An antibody Fv against a DUF3618 domain-containing protein

The starting design is an antibody Fv that sits across two helical stretches of its target and the loop between them. The target is a DUF3618 domain-containing protein from a Nocardioidaceae bacterium, possibly just one domain of it.

Target: MTDSVEAELRAQLRESSRKVREVVDSAKAAHQPGGLRSALREAVQRRETAQHQLDRHLRSHRATPRMGG

Starting design: VH: QVQLQQPGAELVKPGASVKLSCKASGYTFTNYYINWVKQRPGQGLEWIGNIFPAFGSTHYNEKFKNKATLTVDTSSSTAYMQLSSLTSDDSAVYYCANQLDVPAYWGQGTLVTVSA VL: DIVMTQAAPSVPVTPGESVSISCRSSKSLLDSNGNTYLYWFLQRPGQSPQLLIYRVSNRFSGVPDRFSGSGSGTAFTLRISRVEAEDVGVYYCLQDVNDPFTFGAGTKLELK

Predicted complex (target, then binder):
């Protein structure tokens, strides 16, 4: 069952994943300019944060089911 | 700790192909480019190309575009480079190196020897 | 392609000396974001290249402060103060401002 917190975390993961692809696609079109590597690092870090938050939520939700809130 | 593991050596015949592996550990494999670099004995370094593992997006030095093919297996965190139509000019050490921002971590290299 | 030139193929050195290694690029390595994408690597005998300096002057983690980088535009220098025996090897500059990424031919640091 998907709760509203899980749905928001999954949306954040999808958006951060989309941003990573956008930067990688731009790097391919522009012959990998060095400035896009800084942008890629930032996008990757945001995606990793989103993934970590989702994983933590899912572990907590499964191990200790939440009461309605 | 970041590690890129490569086999030490490959002995191959002219005209054949070889597939070199680079197994990554200690970081999120899908988020870093894997570069491949050639070094002939006693000579300098040449960039072959790279691949972004999450999407399989590749870039090639034009010099190597018809020689090398870069792929990944994300389930095993392994990057591959296939070298085709081998000649003695392909005898070299081949390195893989990861790069999110800077190309910081390198494998120990695979010595490819092309010998009849 | 950006050509990276290291004019000196080798530099003899006595331990305790300071040395400089030069690298020039055929085009500016400055990107529109204000960064200059020049790197220095050391390859010790029998080893893979190891990153020393990134973006001209930043020491990579664990690199001793006797290594320093400087330069701008198309002319760059790696300085090694008080050279130690373990610093022997071949030094390469690299640009990755655009693909194809290109290396200098290397400068071998040798004990006299």
């Amino acid at each position: 069952m998907t709760d509203s917190v899980e749905a928001e975390l999954r949306a954040q993961l999808r958006e951060s994943s989309r941003k990573v692809r956008e930067v990688v696609d731009s790097a391919k079109a522009a012959h990998q300019p060095g400035g896009l590597r800084s942008a890629l690092r930032e996008a990757v870090q945001r995606r990793e944060t989103a993934q970590h938050q989702l994983d933590r939520h899912l572990r907590s939700h499964r191990a200790t089911p939440r009461m309605g809130g | 700790q970041v590690q890129l593991q490569q086999p030490g050596a490959e002995l191959v015949k002219p005209g054949a192909s070889v597939k070199l592996s680079c197994k990554a550990s200690g970081y999120t494999f899908t988020n870093y480019y894997i570069n491949w670099v050639k070094q002939r004995p006693g000579q300098g370094l040449e960039w072959i190309g790279n691949i972004f593992p999450a999407f399989g997006s590749t870039h090639y030095n034009e010099k190597f575009k018809n020689k090398a093919t870069l792929t990944v297996d994300t389930s095993s965190s392994t990057a591959y480079m296939q070298l085709s139509s081998l000649t003695s000019d392909d005898s070299a050490v081949y390195y893989c190196a990861n790069q999110l921002d800077v190309p910081a971590y390198w494998g120990q290299g695979t010595l490819v020897t092309v010998s009849a | 392609d950006i050509v990276m030139t290291q004019a000196a193929p080798s530099v003899p050195v006595t331990p305790g000396e300071s040395v400089s290694i030069s690298c020039r690029s055929s085009k500016s390595l400055l990107d529109s974001n204000g960064n200059t994408y020049l790197y220095w690597f050391l390859q010790r005998p029998g080893q893979s290249p190891q990153l020393l300096i990134y973006r001209v002057s930043n020491r990579f983690s664990g690199v001793p402060d006797r290594f320093s980088g400087s330069g701008s535009g198309t002319a760059f220098t790696l300085r090694i103060s008080r050279v130690e025996a373990e610093d022997v090897g071949v030094y390469y500059c690299l640009q990755d401002v655009n693909d194809p990424f290109t290396f200098g031919a290397g400068t071998k640091l040798e004990l006299k």

All structures and changes in binding described here are a computational model's predictions, not measurements. Numbering is sequential along each chain. Antibody residues are marked heavy or light, and unmarked ones belong to the target.

The heavy chain covers the helices. Heavy F52 and F55 share a patch formed by V20, R21, V24 and L40, heavy L100 lies against L40, R41 and V44, and heavy D101 forms a salt bridge with R41. The light chain holds the turn from H31 to G35, largely through backbone hydrogen bonds, and light D96 pairs with R37.

Light V97→S, in CDR-L3, is superior to the starting design by the score. The valine made a backbone hydrogen bond with G34, whereas the serine only grazes R37. Light D99 lets go of H31, while heavy Y33, W47 and N50 gain contacts with P33 and G35. The benefit may come from a smaller, polar side chain letting the turn settle differently. This becomes the working design.

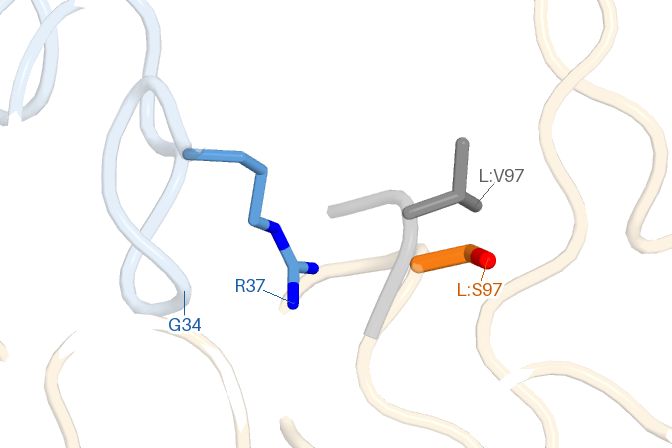
Light V97→S near G34 and R37, with the old side chain gray, the new one orange and target residues blue. Only one of the repeated predictions is pictured each time, with dashes for its possible hydrogen bonds; some don't hold up in repeat predictions, and the text doesn't count them.

Light Y37→E/D99→V scores about level with the working design. The glutamate adds a salt bridge to the tyrosine's packing on R37, and the valine stays on P33 while bonding to the H31 backbone. Against that, light R55 comes close to the like-charged R41, and the three newly gained heavy-chain contacts disappear. Gains and losses may cancel, and neither substitution is kept.

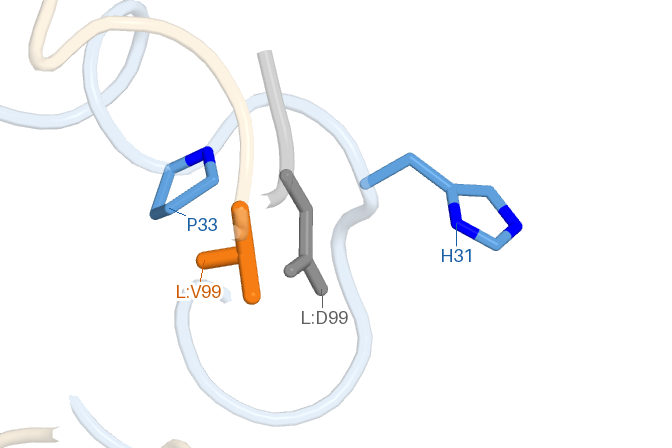
Light D99→V with target H31 and P33.

Heavy N50→Y is far inferior by the score. The CDR-H2 asparagine hydrogen-bonded to the P33 backbone; the tyrosine lies against R37, and the Fv takes a different pose. The ring is probably too bulky for the original fit against the turn.

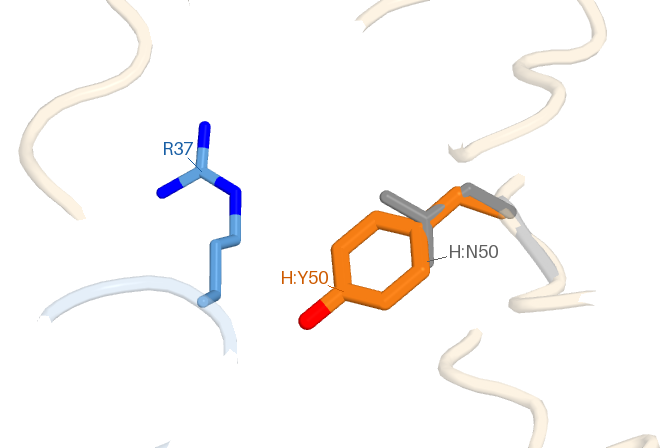
Heavy N50→Y with target R37, the old binder laid onto the new pose.

The score rates heavy T28→D/light D99→A inferior. In CDR-H1, the threonine only brushed E48, and the aspartate gains a salt bridge with R47 at the price of sitting near that acid. The alanine keeps the P33 contact and adds a backbone bond to H31. Charge repulsion is a plausible cost, though the two substitutions cannot be separated.

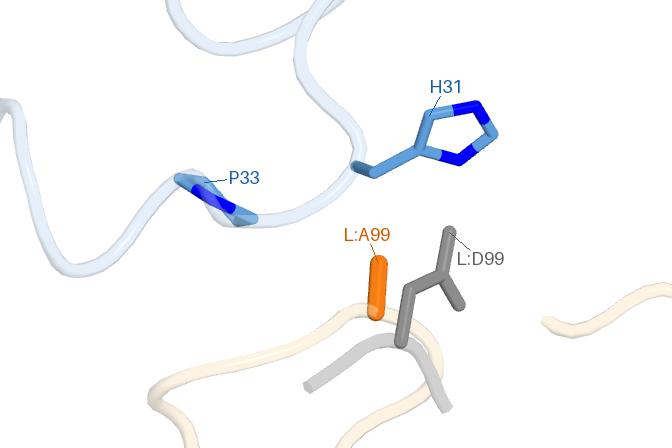
Light D99→A with target H31 and P33.

Light D99→P/F101→P comes out far inferior. The original residues rested on P33, with the phenylalanine also covering G34, and the mutant cannot be placed on the target with confidence. Two prolines restrict the backbone and remove amide hydrogens, so they may well distort CDR-L3.

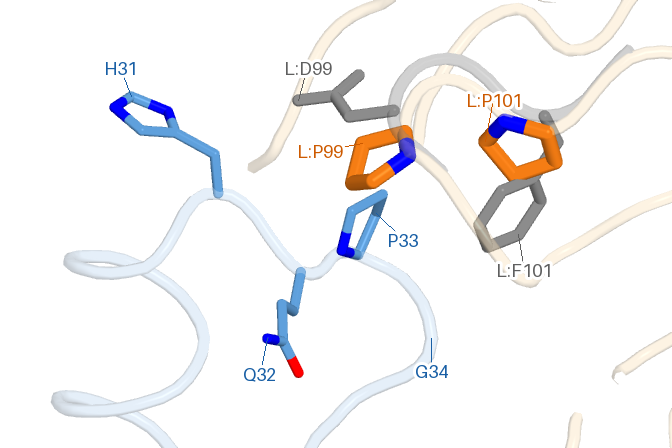
Light F101→P and D99→P with target H31 through G34, the mutant laid onto the earlier design's pose.

Heavy S57→N is also far inferior by the score. The CDR-H2 serine lightly touched V24 and K28, while the asparagine packs against V24 and hydrogen-bonds to D25. The contacts of heavy Y33, W47 and N50 with the turn are lost, but that also happened in a mutant that scored level. The contacts do not explain so large a drop.

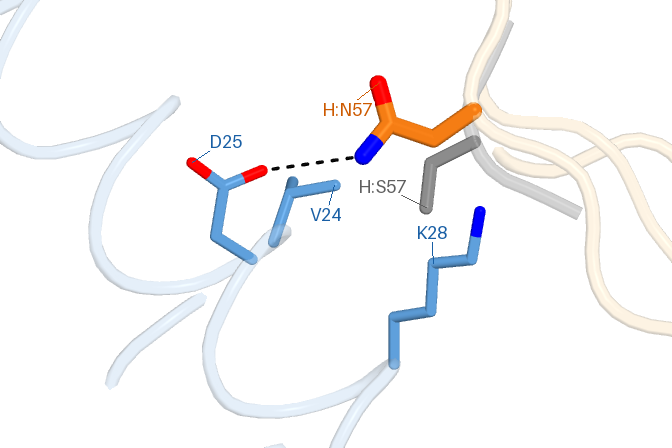
Heavy S57→N with target V24, D25 and K28.

Heavy N31→Y/light Y37→L proves superior by the score. The CDR-H1 asparagine touched V44 and hydrogen-bonded to E48; the tyrosine gives up that bond but spans V20, V44 and R47, reaching both helices. In CDR-L1, the leucine keeps the contact with R37 and adds G34. Light N33 and S97 pick up bonds to the backbone of G35 and G34, respectively, as the same three heavy-chain contacts with the turn fall away. Broader nonpolar packing is a likely reason for the gain, although neither substitution can be credited alone. Both join light S97 in the working design.

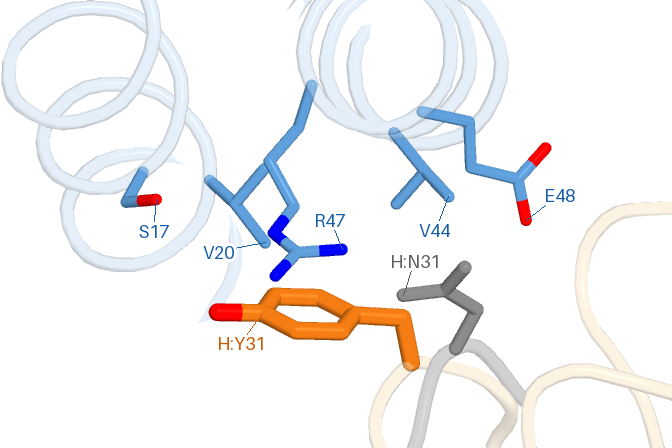
Heavy N31→Y with target S17, V20, V44, R47 and E48.

Against this design, heavy F55→L/light N98→A is far inferior. The leucine still meets R21 and V24 but misses V20, which the ring reached. The alanine loses the asparagine's packing and hydrogen bond with Q32 and only skims H31, and light Y39 loses a bond to R37. Either chain's losses could account for the result.

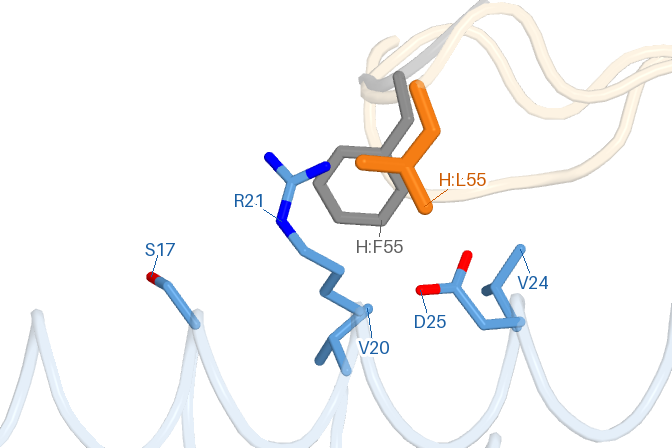
Heavy F55→L with target S17, V20, R21, V24 and D25.

Heavy F55→L/Q99→M likewise falls far below the working design by the score. The pose changes, carrying the leucine away from the V20 patch to A27 and K28. In CDR-H3, the glutamine had a marginal contact with R37, and the methionine has no consistent partner. Two poor results with leucine suggest that heavy position 55 needs its ring, but each includes another substitution.

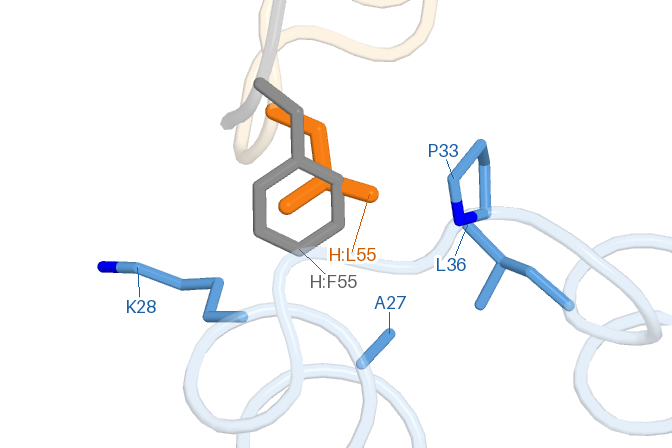
Heavy F55→L with target A27, K28, P33 and L36, the old binder laid onto the new pose.

Light N98→T leaves the score essentially unchanged. The threonine lacks the hydrogen bond to Q32 but packs against both H31 and Q32, and heavy H59 gains a bond to the K28 backbone. The asparagine's bond thus seems replaceable, though the working design retains it.

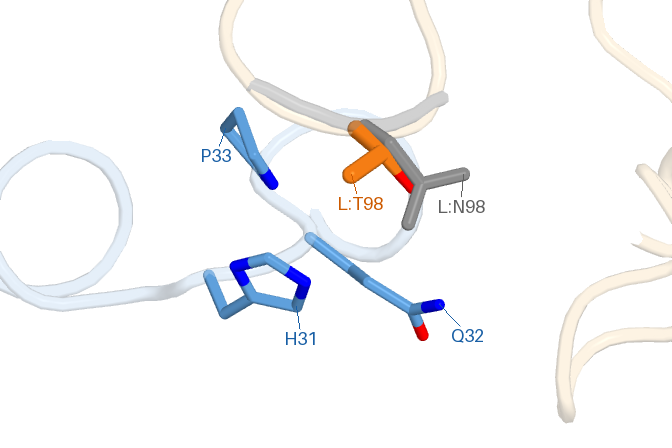
Light N98→T with target H31, Q32 and P33.

Heavy Q99→R is far inferior by the score. The arginine trades a faint contact with R37 for faint ones with V44 and E48. Heavy Y32 gains V44, but heavy L100 comes off R41 and light Y39 loses its bond to R37. Both mutants with a long replacement here fare badly, so the glutamine may support the shape of CDR-H3. Positive charge near two target arginines could add to the cost.

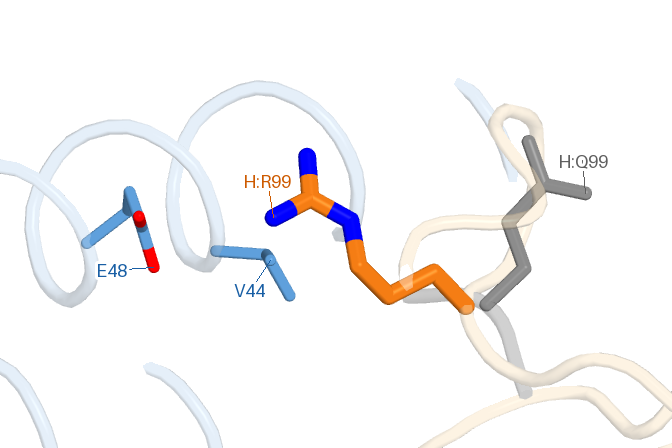
Heavy Q99→R with target V44 and E48, the old binder laid onto the new pose.

By the score, light D99→W is superior. The aspartate rested on P33 and made a backbone bond with H31. The tryptophan keeps P33 and instead hydrogen-bonds to the backbone of A27 and A30, where the first helix ends. Its large ring offers both a surface for the proline and an NH donor, which the valine, alanine and proline side chains lack. That probably explains the gain, and the tryptophan is carried forward.

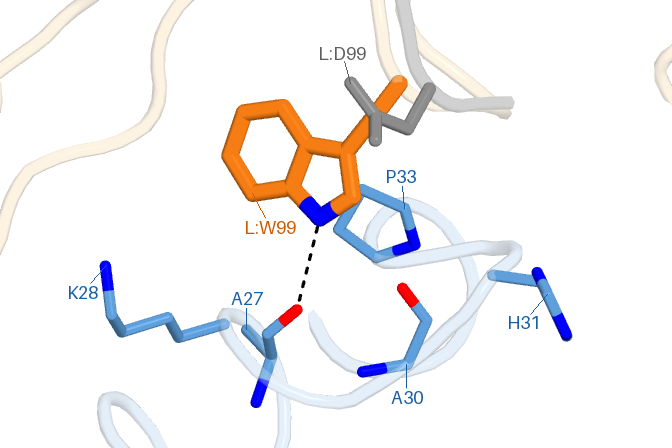
Light D99→W with target A27, K28, A30, H31 and P33.

Light S32→T scores much the same as the updated working design and is not adopted. The CDR-L1 serine just reached G35, and the threonine makes no lasting contact, as fits a position at the edge of the interface.

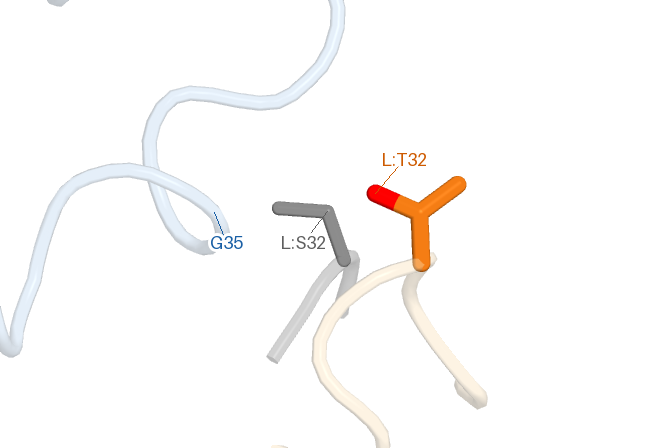
Light S32→T with target G35.

Heavy D101→R is far inferior by the score. The aspartate packed against R41 and formed a salt bridge with it; with arginine, the model finds no reliable binding pose. Reversing the charge presumably turns an anchoring attraction into repulsion.

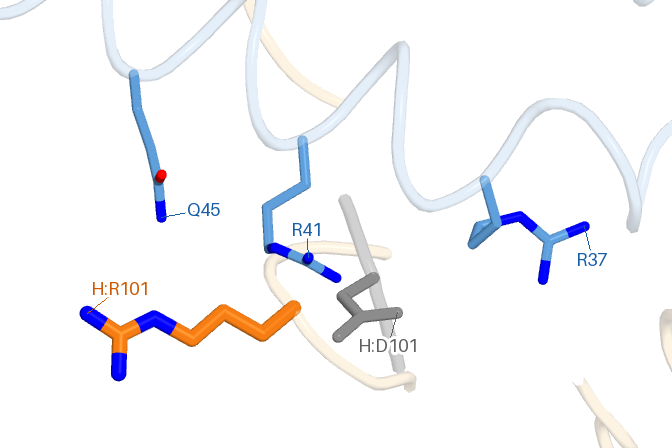
Heavy D101→R with target R37, R41 and Q45, the mutant laid onto the earlier design's pose.

Heavy F55→Y is comparable by the score. The tyrosine preserves the packing on V20, R21 and V24 and adds a hydrogen bond to the R21 backbone. The ring appears to matter more than the hydroxyl, and the phenylalanine stays.

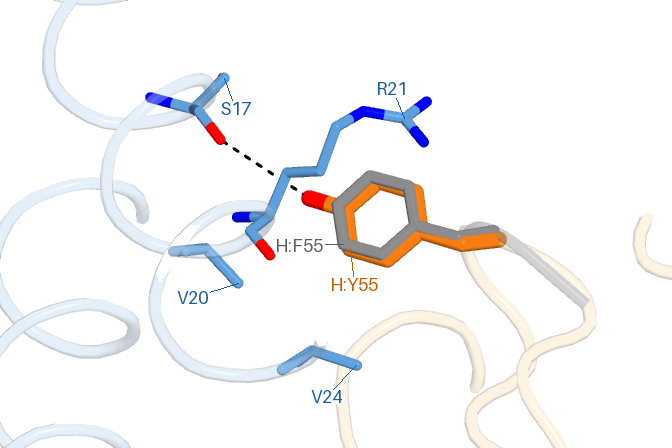
Heavy F55→Y with target S17, V20, R21 and V24.

Heavy Y32→F makes no appreciable difference to the score and is set aside. Neither ring holds a steady contact with the target, so the hydroxyl apparently has little to contribute.

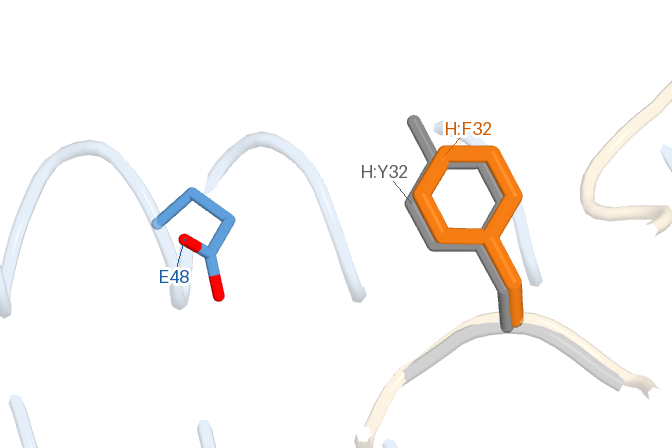
Heavy Y32→F with target E48.

The best design overall carries heavy N31→Y and light Y37→L/V97→S/D99→W. It is far superior to the start by the score, and its interface is predicted with confidence.

Final design: VH: QVQLQQPGAELVKPGASVKLSCKASGYTFTYYYINWVKQRPGQGLEWIGNIFPAFGSTHYNEKFKNKATLTVDTSSSTAYMQLSSLTSDDSAVYYCANQLDVPAYWGQGTLVTVSA VL: DIVMTQAAPSVPVTPGESVSISCRSSKSLLDSNGNTLLYWFLQRPGQSPQLLIYRVSNRFSGVPDRFSGSGSGTAFTLRISRVEAEDVGVYYCLQDSNWPFTFGAGTKLELK

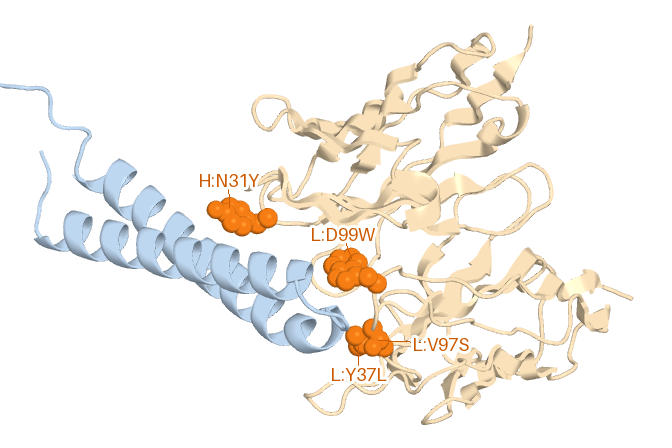
The final complex, with the target pale blue, the binder pale orange and the side chains that differ from the start as orange spheres.

For this target, the predictions favor broad, largely aromatic cover over V20, V24, L40 and V44: tyrosines at heavy 31 and 33, phenylalanine at heavy 52, phenylalanine or tyrosine at heavy 55, and leucine at heavy 100. They favor acids facing the arginines, with heavy D101 at R41 and light D96 at R37. Around the turn, the preferred combination is a small serine at light 97, leucine at light 37 against G34, and tryptophan at light 99, packing on P33 and bonding to the nearby backbone.

The changes to avoid, on these predictions, are arginine at heavy 99 or 101, a bulky ring at heavy 50, asparagine at heavy 57 and paired prolines in CDR-L3. Leucine at heavy 55 and an acid beside E48 are also suspect, though neither was tried alone.